# A nanobody against a polyhydroxyalkanoic acid system protein

A glutamate, set on a helix between another glutamate and a phenylalanine, marks this site on a polyhydroxyalkanoic acid system protein from Hydrocarboniphaga. Nearby lie arginines and a greasy patch of leucines.

Target sequence: MADIEVTRAHGKSVEEARKIAERLVAQLSEEFDFKHRWEGDTLKFERSGVHGQLAITPRDLQISAKLGLLLKPLKGRIEKEIQVTLDQQLA

Starting nanobody: QVQLVESGGGLVQAGGSLRLSCAASGFISNVWRMEWYRQAPGKEREGVAWISGRGHGTRYADSVKGRFTISRDNAKNTVYLQMNSLKPEDTAVYYCNVFSLDLAAGAGEYWGQGTQVTVSA

Predicted structure:
């Protein structure tokens, strides 16, 4: 069961949404030292204590992440960072 | 004890420059994202500039773009804000902010106590 689940309508083509997803995850990777890779239309990202993915559908970006025990108290703050980054990239 | 200390604020005339520093102590991480915020009297605190943990990414509020430059020296755990062409509307208390997921360095969000910048007409 994921600790964080965020769904955001993108209003773009799937091709453009894929570019946005890559920019979003690249920004999070730069800020927080994630590694990331594509698996089909899903962008996987991870670091110590965080394992997540971003799936692209025709309508939405779907982000989910599982947090290690020591990061669970920061769930809300991490989710806020994801929401803010989505706002920036989809603007 | 994790602590952020801002410095470099002061009184300056419009058109002048100041350089703010935010020194982090008690940290052992070089991947901390750092931001500058400011709060003018009677206004909400607003983001001014952002720099990624490795220093490759920067972003600025539209109101300061072209005038302010954020940079970092990870060897010193210090972030700088170079403020040029200052205007009276830049008058505010400037705060630095760090948010980190680094478990070894104490994951969390931290704020400095602020440094006053006053720009006279």
């Amino acid at each position: 069961m994921a600790d964080i689940e965020v769904t955001r309508a993108h209003g773009k083509s799937v091709e453009e949404a894929r570019k946005i997803a890559e920019r979003l995850v690249a920004q999070l990777s730069e800020e927080f030292d994630f590694k990331h890779r594509w698996e089909g239309d899903t962008l996987k990202f991870e670091r110590s204590g965080v394992h997540g993915q971003l799936a692209i559908t025709p309508r939405d970006l779907q982000i989910s992440a599982k947090l290690g025990l020591l990061l669970k108290p920061l769930k809300g703050r991490i989710e806020k960072e994801i929401q803010v980054t989505l706002d920036q990239q989809l603007a | 004890q994790v602590q952020l200390v801002e410095s470099g604020g002061g009184l300056v005339q419009a058109g002048g420059s100041l350089r703010l520093s935010c020194a982090a102590s008690g940290f052992i991480s070089n991947v901390w994202r750092m931001e500058w915020y400011r709060q003018a009297p009677g206004k909400e605190r607003e983001g001014v500039a952002w720099i990624s943990g490795r220093g490759h990414g920067t972003r600025y509020a539209d109101s300061v773009k072209g005038r302010f430059t954020i940079s970092r020296d990870n060897a010193k755990n210090t972030v700088y804000l170079q403020m040029n062409s200052l205007k009276p509307e830049d008058t505010a208390v400037y705060y630095c902010n760090v948010f980190s997921l680094d478990l070894a360095a104490g994951a969390g969000e931290y704020w400095g106590q602020g440094t006053q910048v006053t720009v006279s007409a």

All structures and binding changes here are computed, and none has been checked by measurement. Numbering is sequential along each chain, not by an antibody scheme.

At the start, the nanobody's CDR2 loop faces target E30 and E31, while CDR3 reaches target F32, R47, L70, L71, R77 and I78. Each trial mutates the template, meaning the best design so far, and is judged against it. Mutated positions always belong to the nanobody.

## The CDR2 and CDR3 loops

Problem 1. W50 in CDR2 packs and hydrogen-bonds against target E31. In CDR3, L103 rests on target L70 and L71, and A105 has no steady partner. Is W50K+L103P+A105S predicted to be good or bad for binding?

Solution. Good, and all three mutations enter the template. K50 forms a salt bridge with target E31, P103 keeps only L70, and S105 stays free. Pairing opposite charges plausibly helps, though the credit cannot be divided.

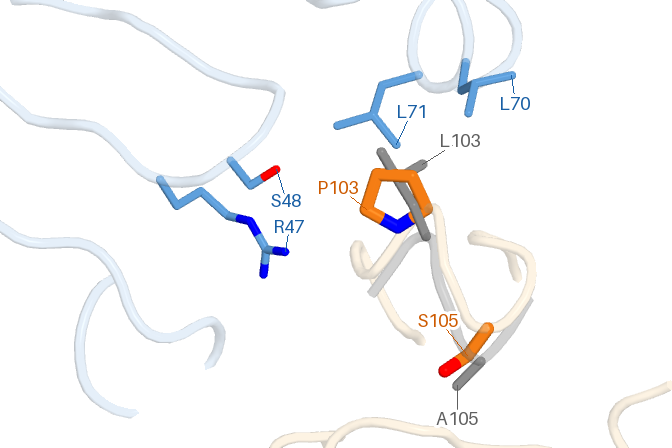
L103P and A105S near target R47, S48, L70 and L71, with old side chains gray, new ones orange and target residues blue. The close-ups each come from a single predicted structure, whose polar contacts are dashed; the description keeps to bonds found in a majority of the models.

Problem 2. R54 in CDR2 bonds to the target backbone at S29 and E30 and salt-bridges D33. G55 makes a backbone hydrogen bond with E30, and S100 in CDR3 grazes target L74. Sort R54Y+G55K+S100W by prediction: stronger binder, weaker binder or no change?

Solution. Much weaker, with no reliable pose. Lost charge, lost glycine flexibility or tryptophan's bulk could each be responsible.

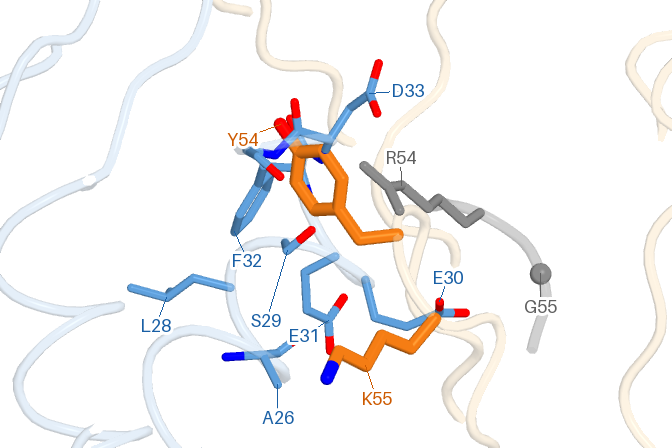
R54Y and G55K, overlaid on the template's pose near target S29, E30 and D33.

## Position 50 and its neighbors across the interface

Problem 3. K50 pairs with target E31, and A107 in CDR3 brushes target L71 and L74. Is K50W+A107L expected to enhance or reduce affinity?

Solution. Expected to reduce it sharply. W50 hydrogen-bonds to E31 and L107 packs against target L70, L71 and L74, but nanobody L101 leaves target F34. The added hydrophobic contact apparently cannot replace the salt bridge.

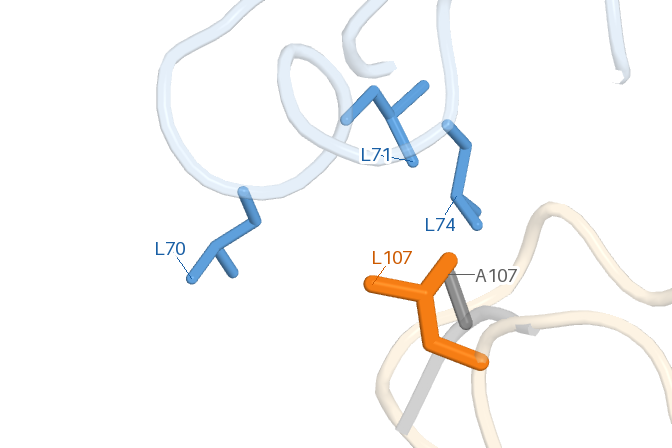
A107L beside target L70, L71 and L74.

Problem 4. Starting from those same contacts, is K50W+A107G good or bad for predicted binding?

Solution. Very bad. W50 merely leans on target E31, G107 skims L74, and nanobody G57 loses its backbone bond to target E30. Large and small residues at 107 fare alike, casting suspicion on the shared K50W.

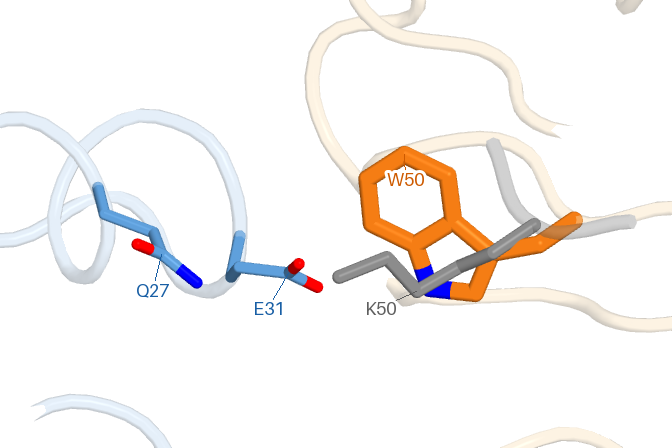
K50W beside target Q27 and E31.

Problem 5. S52 in CDR2 and the G55 backbone hydrogen-bond to target E30, while E109 in CDR3 salt-bridges target R77. Does S52D+G55K+E109Q give a stronger, weaker or unchanged binder in the model?

Solution. Much weaker. D52 loses contact, K55 hardly reaches E30, and nanobody H56 and G57 lose their backbone bonds to it. Q109 holds R77 without a charge pair. Repulsion between D52 and the target's glutamates may add to that loss.

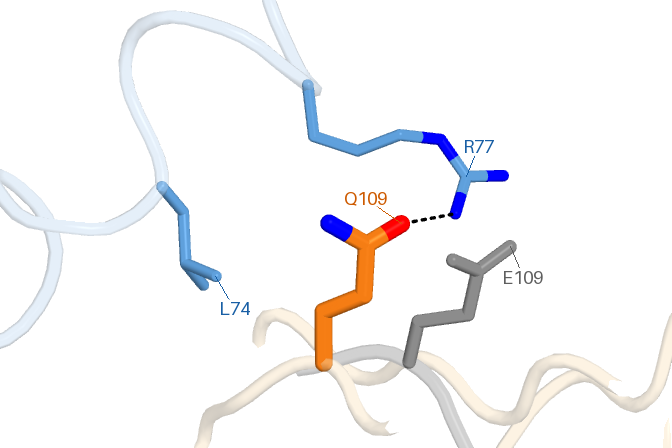
E109Q beside target L74 and R77.

Problem 6. K50 pairs with target E31, P103 touches target L70, and S105 has no partner. Should K50W+P103A+S105A raise or lower predicted affinity?

Solution. It lowers it. A103 still touches L70 and A105 remains free, but W50 has no steady contact and nanobody L101 leaves target F34. Losing the salt bridge is again a likely cost.

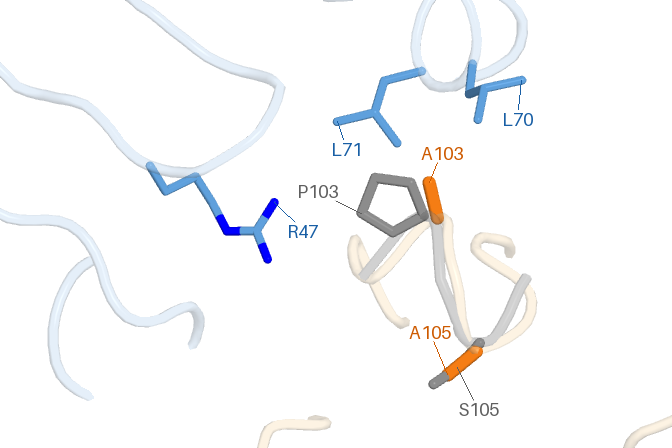
P103A and S105A near target R47, L70 and L71.

Problem 7. G108 in CDR3 lies just within reach of target L74, and K50 holds E31. Is K50W+G108A modelled as good or bad for binding?

Solution. Very bad, and no dependable pose emerges. Beyond the missing lysine, even a methyl group at 108 may disturb the loop.

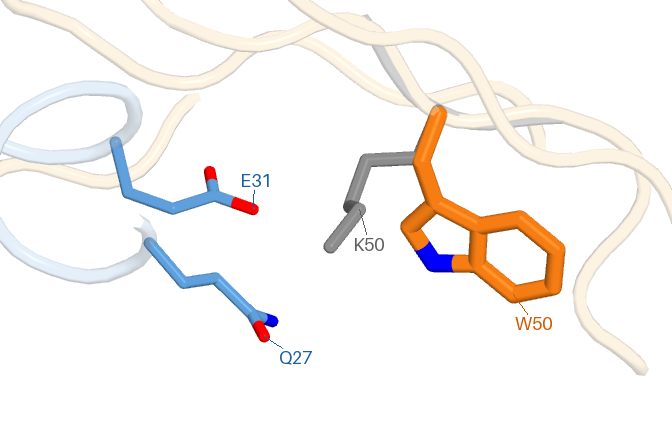
K50W, overlaid on the template's pose near target Q27 and E31.

## Around the target's phenylalanines and glutamates

Problem 8. L101 in CDR3 nestles against target F32, F34, R47 and I78, with a backbone bond to R47. S52 bonds to target E30, and G108 grazes L74. Which predicted bin fits S52R+L101M+G108D: stronger, weaker or unchanged?

Solution. Much weaker, without a trustworthy pose. Methionine stays hydrophobic, so the new charged side chains seem likelier culprits, but none is tested alone.

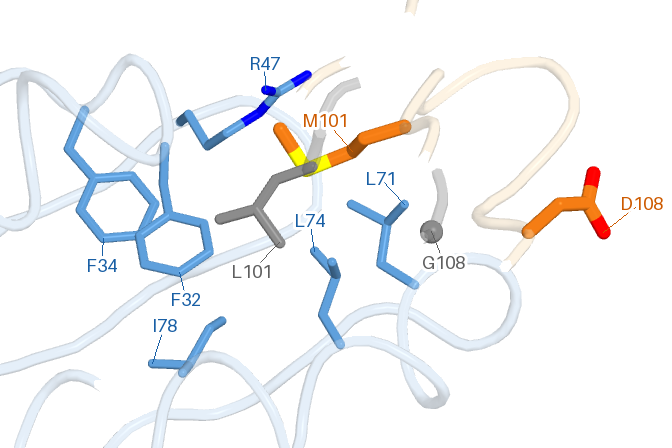
L101M and G108D near target F32, F34, R47, L74 and I78.

Problem 9. R54 engages target S29, E30 and D33, while D102 in CDR3 only brushes target R47. Is R54G+D102S expected to enhance or reduce affinity?

Solution. Neither, so the template stays. G54 loses its contacts, S102 still brushes R47, and nanobody H56 drops its bond to target E30 while R59 picks up target Q27. R54 appears dispensable despite its salt bridge, perhaps because exposed charge pairs compete with water.

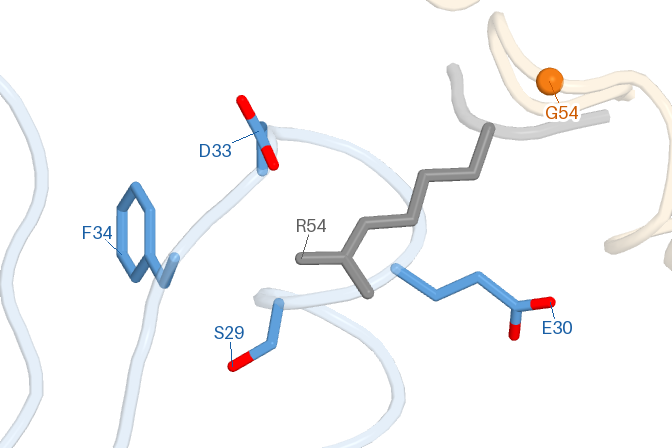
R54G beside target S29, E30, D33 and F34.

Problem 10. Framework residue A49 has no steady target contact, K50 pairs with target E31, and A107 skims L71 and L74. Good or bad for predicted binding: A49G+K50Y+A107F?

Solution. Very bad, leaving the pose uncertain. Tyrosine, like tryptophan, cannot supply the positive charge, though either companion mutation may also hurt.

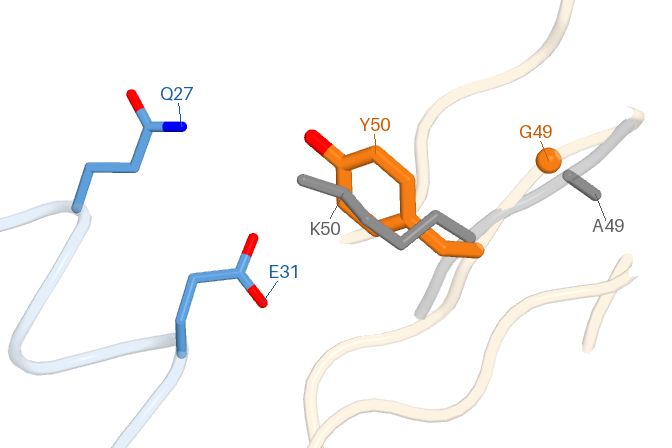
K50Y and A49G, overlaid on the template's pose near target Q27 and E31.

## CDR3 and the leucine patch

Problem 11. S100 grazes target L74, and A107 grazes L71 and L74. Is S100N+A107P predicted to bind more strongly, more weakly or the same?

Solution. More strongly, and both mutations join the template. N100 still only grazes L74, but P107 packs on target L71, and nanobody P103 gains target S48 and L71. Nanobody L101 gives up target F34 and its backbone bond to R47. Proline may stiffen the loop in a shape that suits the leucines, although N100 could contribute.

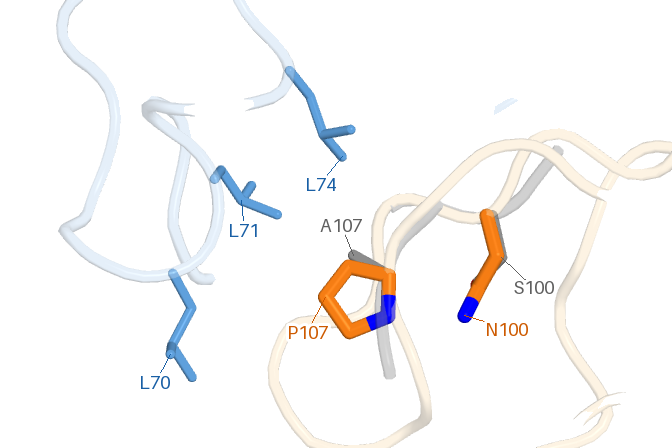
A107P and S100N near target L70, L71 and L74.

Problem 12. K50 and E109 pack against and salt-bridge target E31 and R77, respectively. Is K50W+E109D expected to be affinity-enhancing or affinity-reducing?

Solution. Strongly reducing. W50 keeps only the packing, and the shorter D109 keeps only the salt bridge. Every trial restoring W50 has lost ground, which implicates it without isolating it.

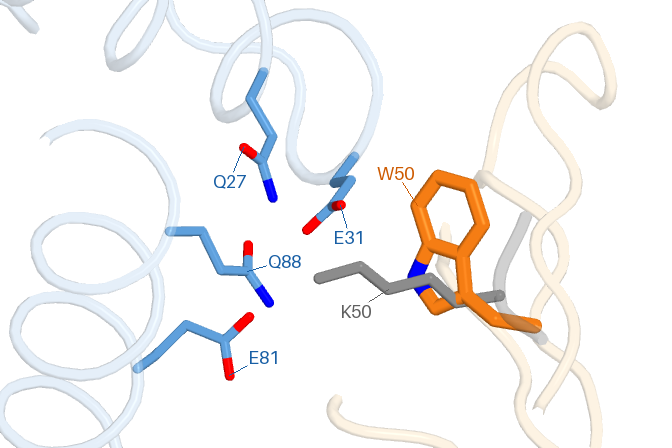
K50W near target Q27, E31, E81 and Q88.

Problem 13. N100 brushes target L74, while P103 covers target S48, L70 and L71. Good or bad for modelled binding: N100S+P103A?

Solution. Bad. S100 sits much as N100 did, but A103 retains only L70. CDR2 gains backbone bonds to target E30, while K50 loses its packing on E31. Proline's ring probably fits the patch better than alanine's methyl.

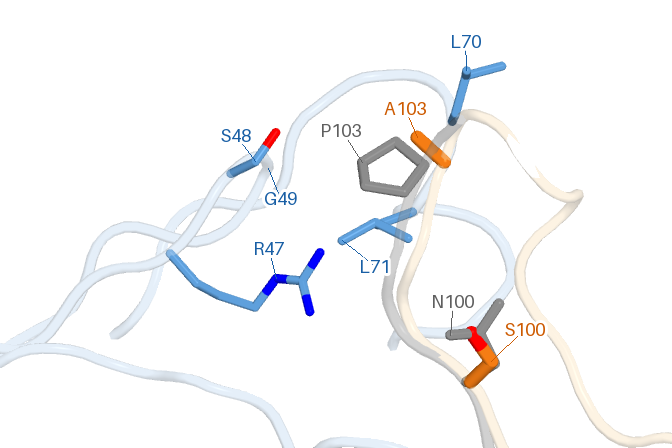
P103A and N100S near target R47, S48, L70 and L71.

Problem 14. Nanobody V31 in CDR1 rests on target D33, and D102 and G108 just reach target R47 and L74, respectively. Sort V31L+D102E+G108L by prediction: stronger, weaker or unchanged?

Solution. Much weaker, with no credible pose. All three residues grow, so crowding is plausible, especially where glycine is replaced.

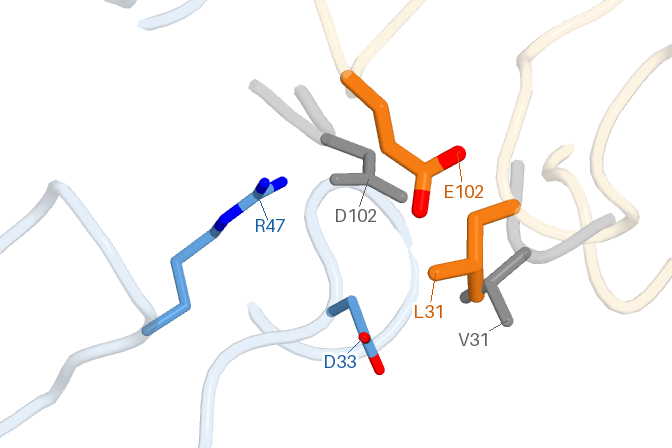
V31L and D102E near target D33 and R47.

Problem 15. In CDR3, N97 lightly touches target R77, and D102 target R47. Is N97T+D102K expected to enhance or reduce affinity?

Solution. Expected to reduce it. T97 has no steady contact, K102 still skims R47, and nanobody L101 stops packing against that arginine. Repulsion between K102 and R47 may be the reason.

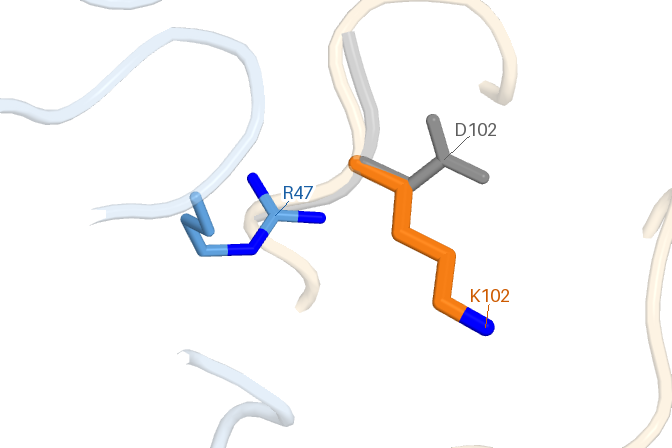
D102K beside target R47.

## CDR2 and the glutamate pair

Problem 16. S52 packs and hydrogen-bonds against target E30, and G53 brushes E30 and E31. Is S52T+G53Y good or bad for predicted binding?

Solution. Good, and both are carried forward. T52 keeps the hydrogen bond and packs against both glutamates, while Y53 has no steady contact. Nanobody W32 gains target D33 as R54 loses its salt bridge there. Threonine's extra methyl likely improves the fit, though Y53 might shape the loop.

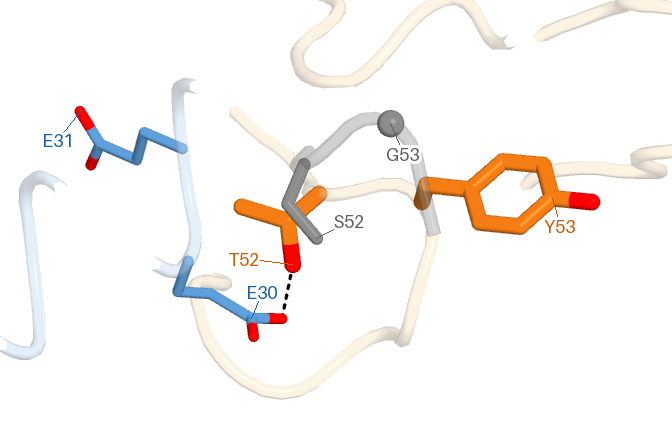
S52T and G53Y beside target E30 and E31.

Problem 17. K50 pairs with target E31, and T52 touches both E30 and E31. Does the model make K50E+T52R stronger, weaker or unchanged?

Solution. Much weaker. R52 takes over the salt bridge to E31, but E50 loses contact and nanobody R33 stops packing on target E31 and F32. Moving the positive charge apparently cannot make up for an acid facing E31.

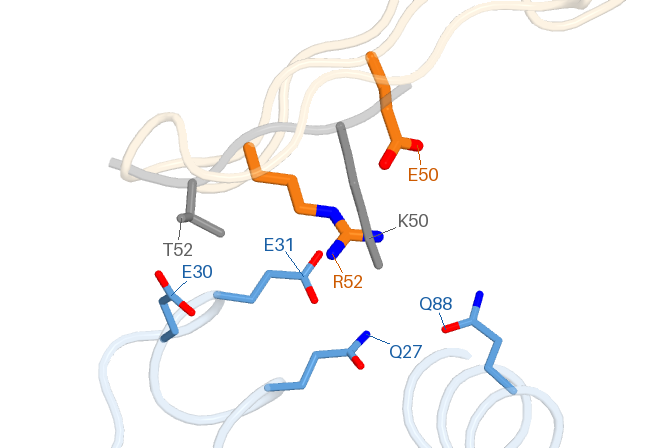
T52R and K50E near target Q27, E30, E31 and Q88.

Problem 18. T52 bonds to target E30, L101 packs against target F32, R47 and I78, and G108 skims L74. Is T52E+L101H+G108Y expected to raise or lower affinity?

Solution. To lower it greatly, and no convincing pose is found. An acid beside acids, a polar ring in a greasy spot and bulk replacing glycine are all possible causes.

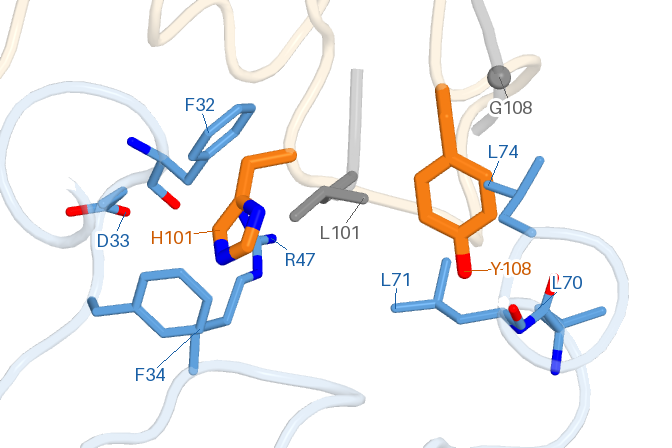
L101H and G108Y, overlaid on the template's pose near target F32, R47, L71 and L74.

## What this target wants

The best design comes from trial 16 and carries W50K+S52T+G53Y+S100N+L103P+A105S+A107P. It is predicted to bind far better than the start, with a confidently modelled interface.

Final nanobody: QVQLVESGGGLVQAGGSLRLSCAASGFISNVWRMEWYRQAPGKEREGVAKITYRGHGTRYADSVKGRFTISRDNAKNTVYLQMNSLKPEDTAVYYCNVFNLDPASGPGEYWGQGTQVTVSA

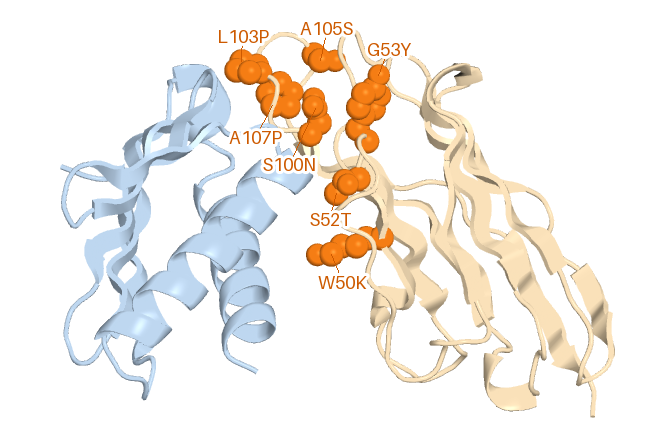
The final complex, with the target pale blue, the nanobody pale orange and side chains that differ from the start as orange spheres.

At the acidic helix, the predictions favor lysine at 50 to pair with target E31, and a small hydroxyl side chain at 52 to bond with E30. Nanobody R33, never varied, also bridges target E31 and E81. In CDR3 they favor hydrophobic F99 and L101 against target F32 and I78, prolines at 103 and 107 against L70 and L71, and glutamate at 109 opposite R77.

The predictions disfavor aromatic or acidic residues at 50, charged residues at 52, lysine at 55 or 102, and replacing G108. Each was tried only alongside other mutations, so these cautions are inferences, best supported where the pattern repeats, as at 50, 52 and 108.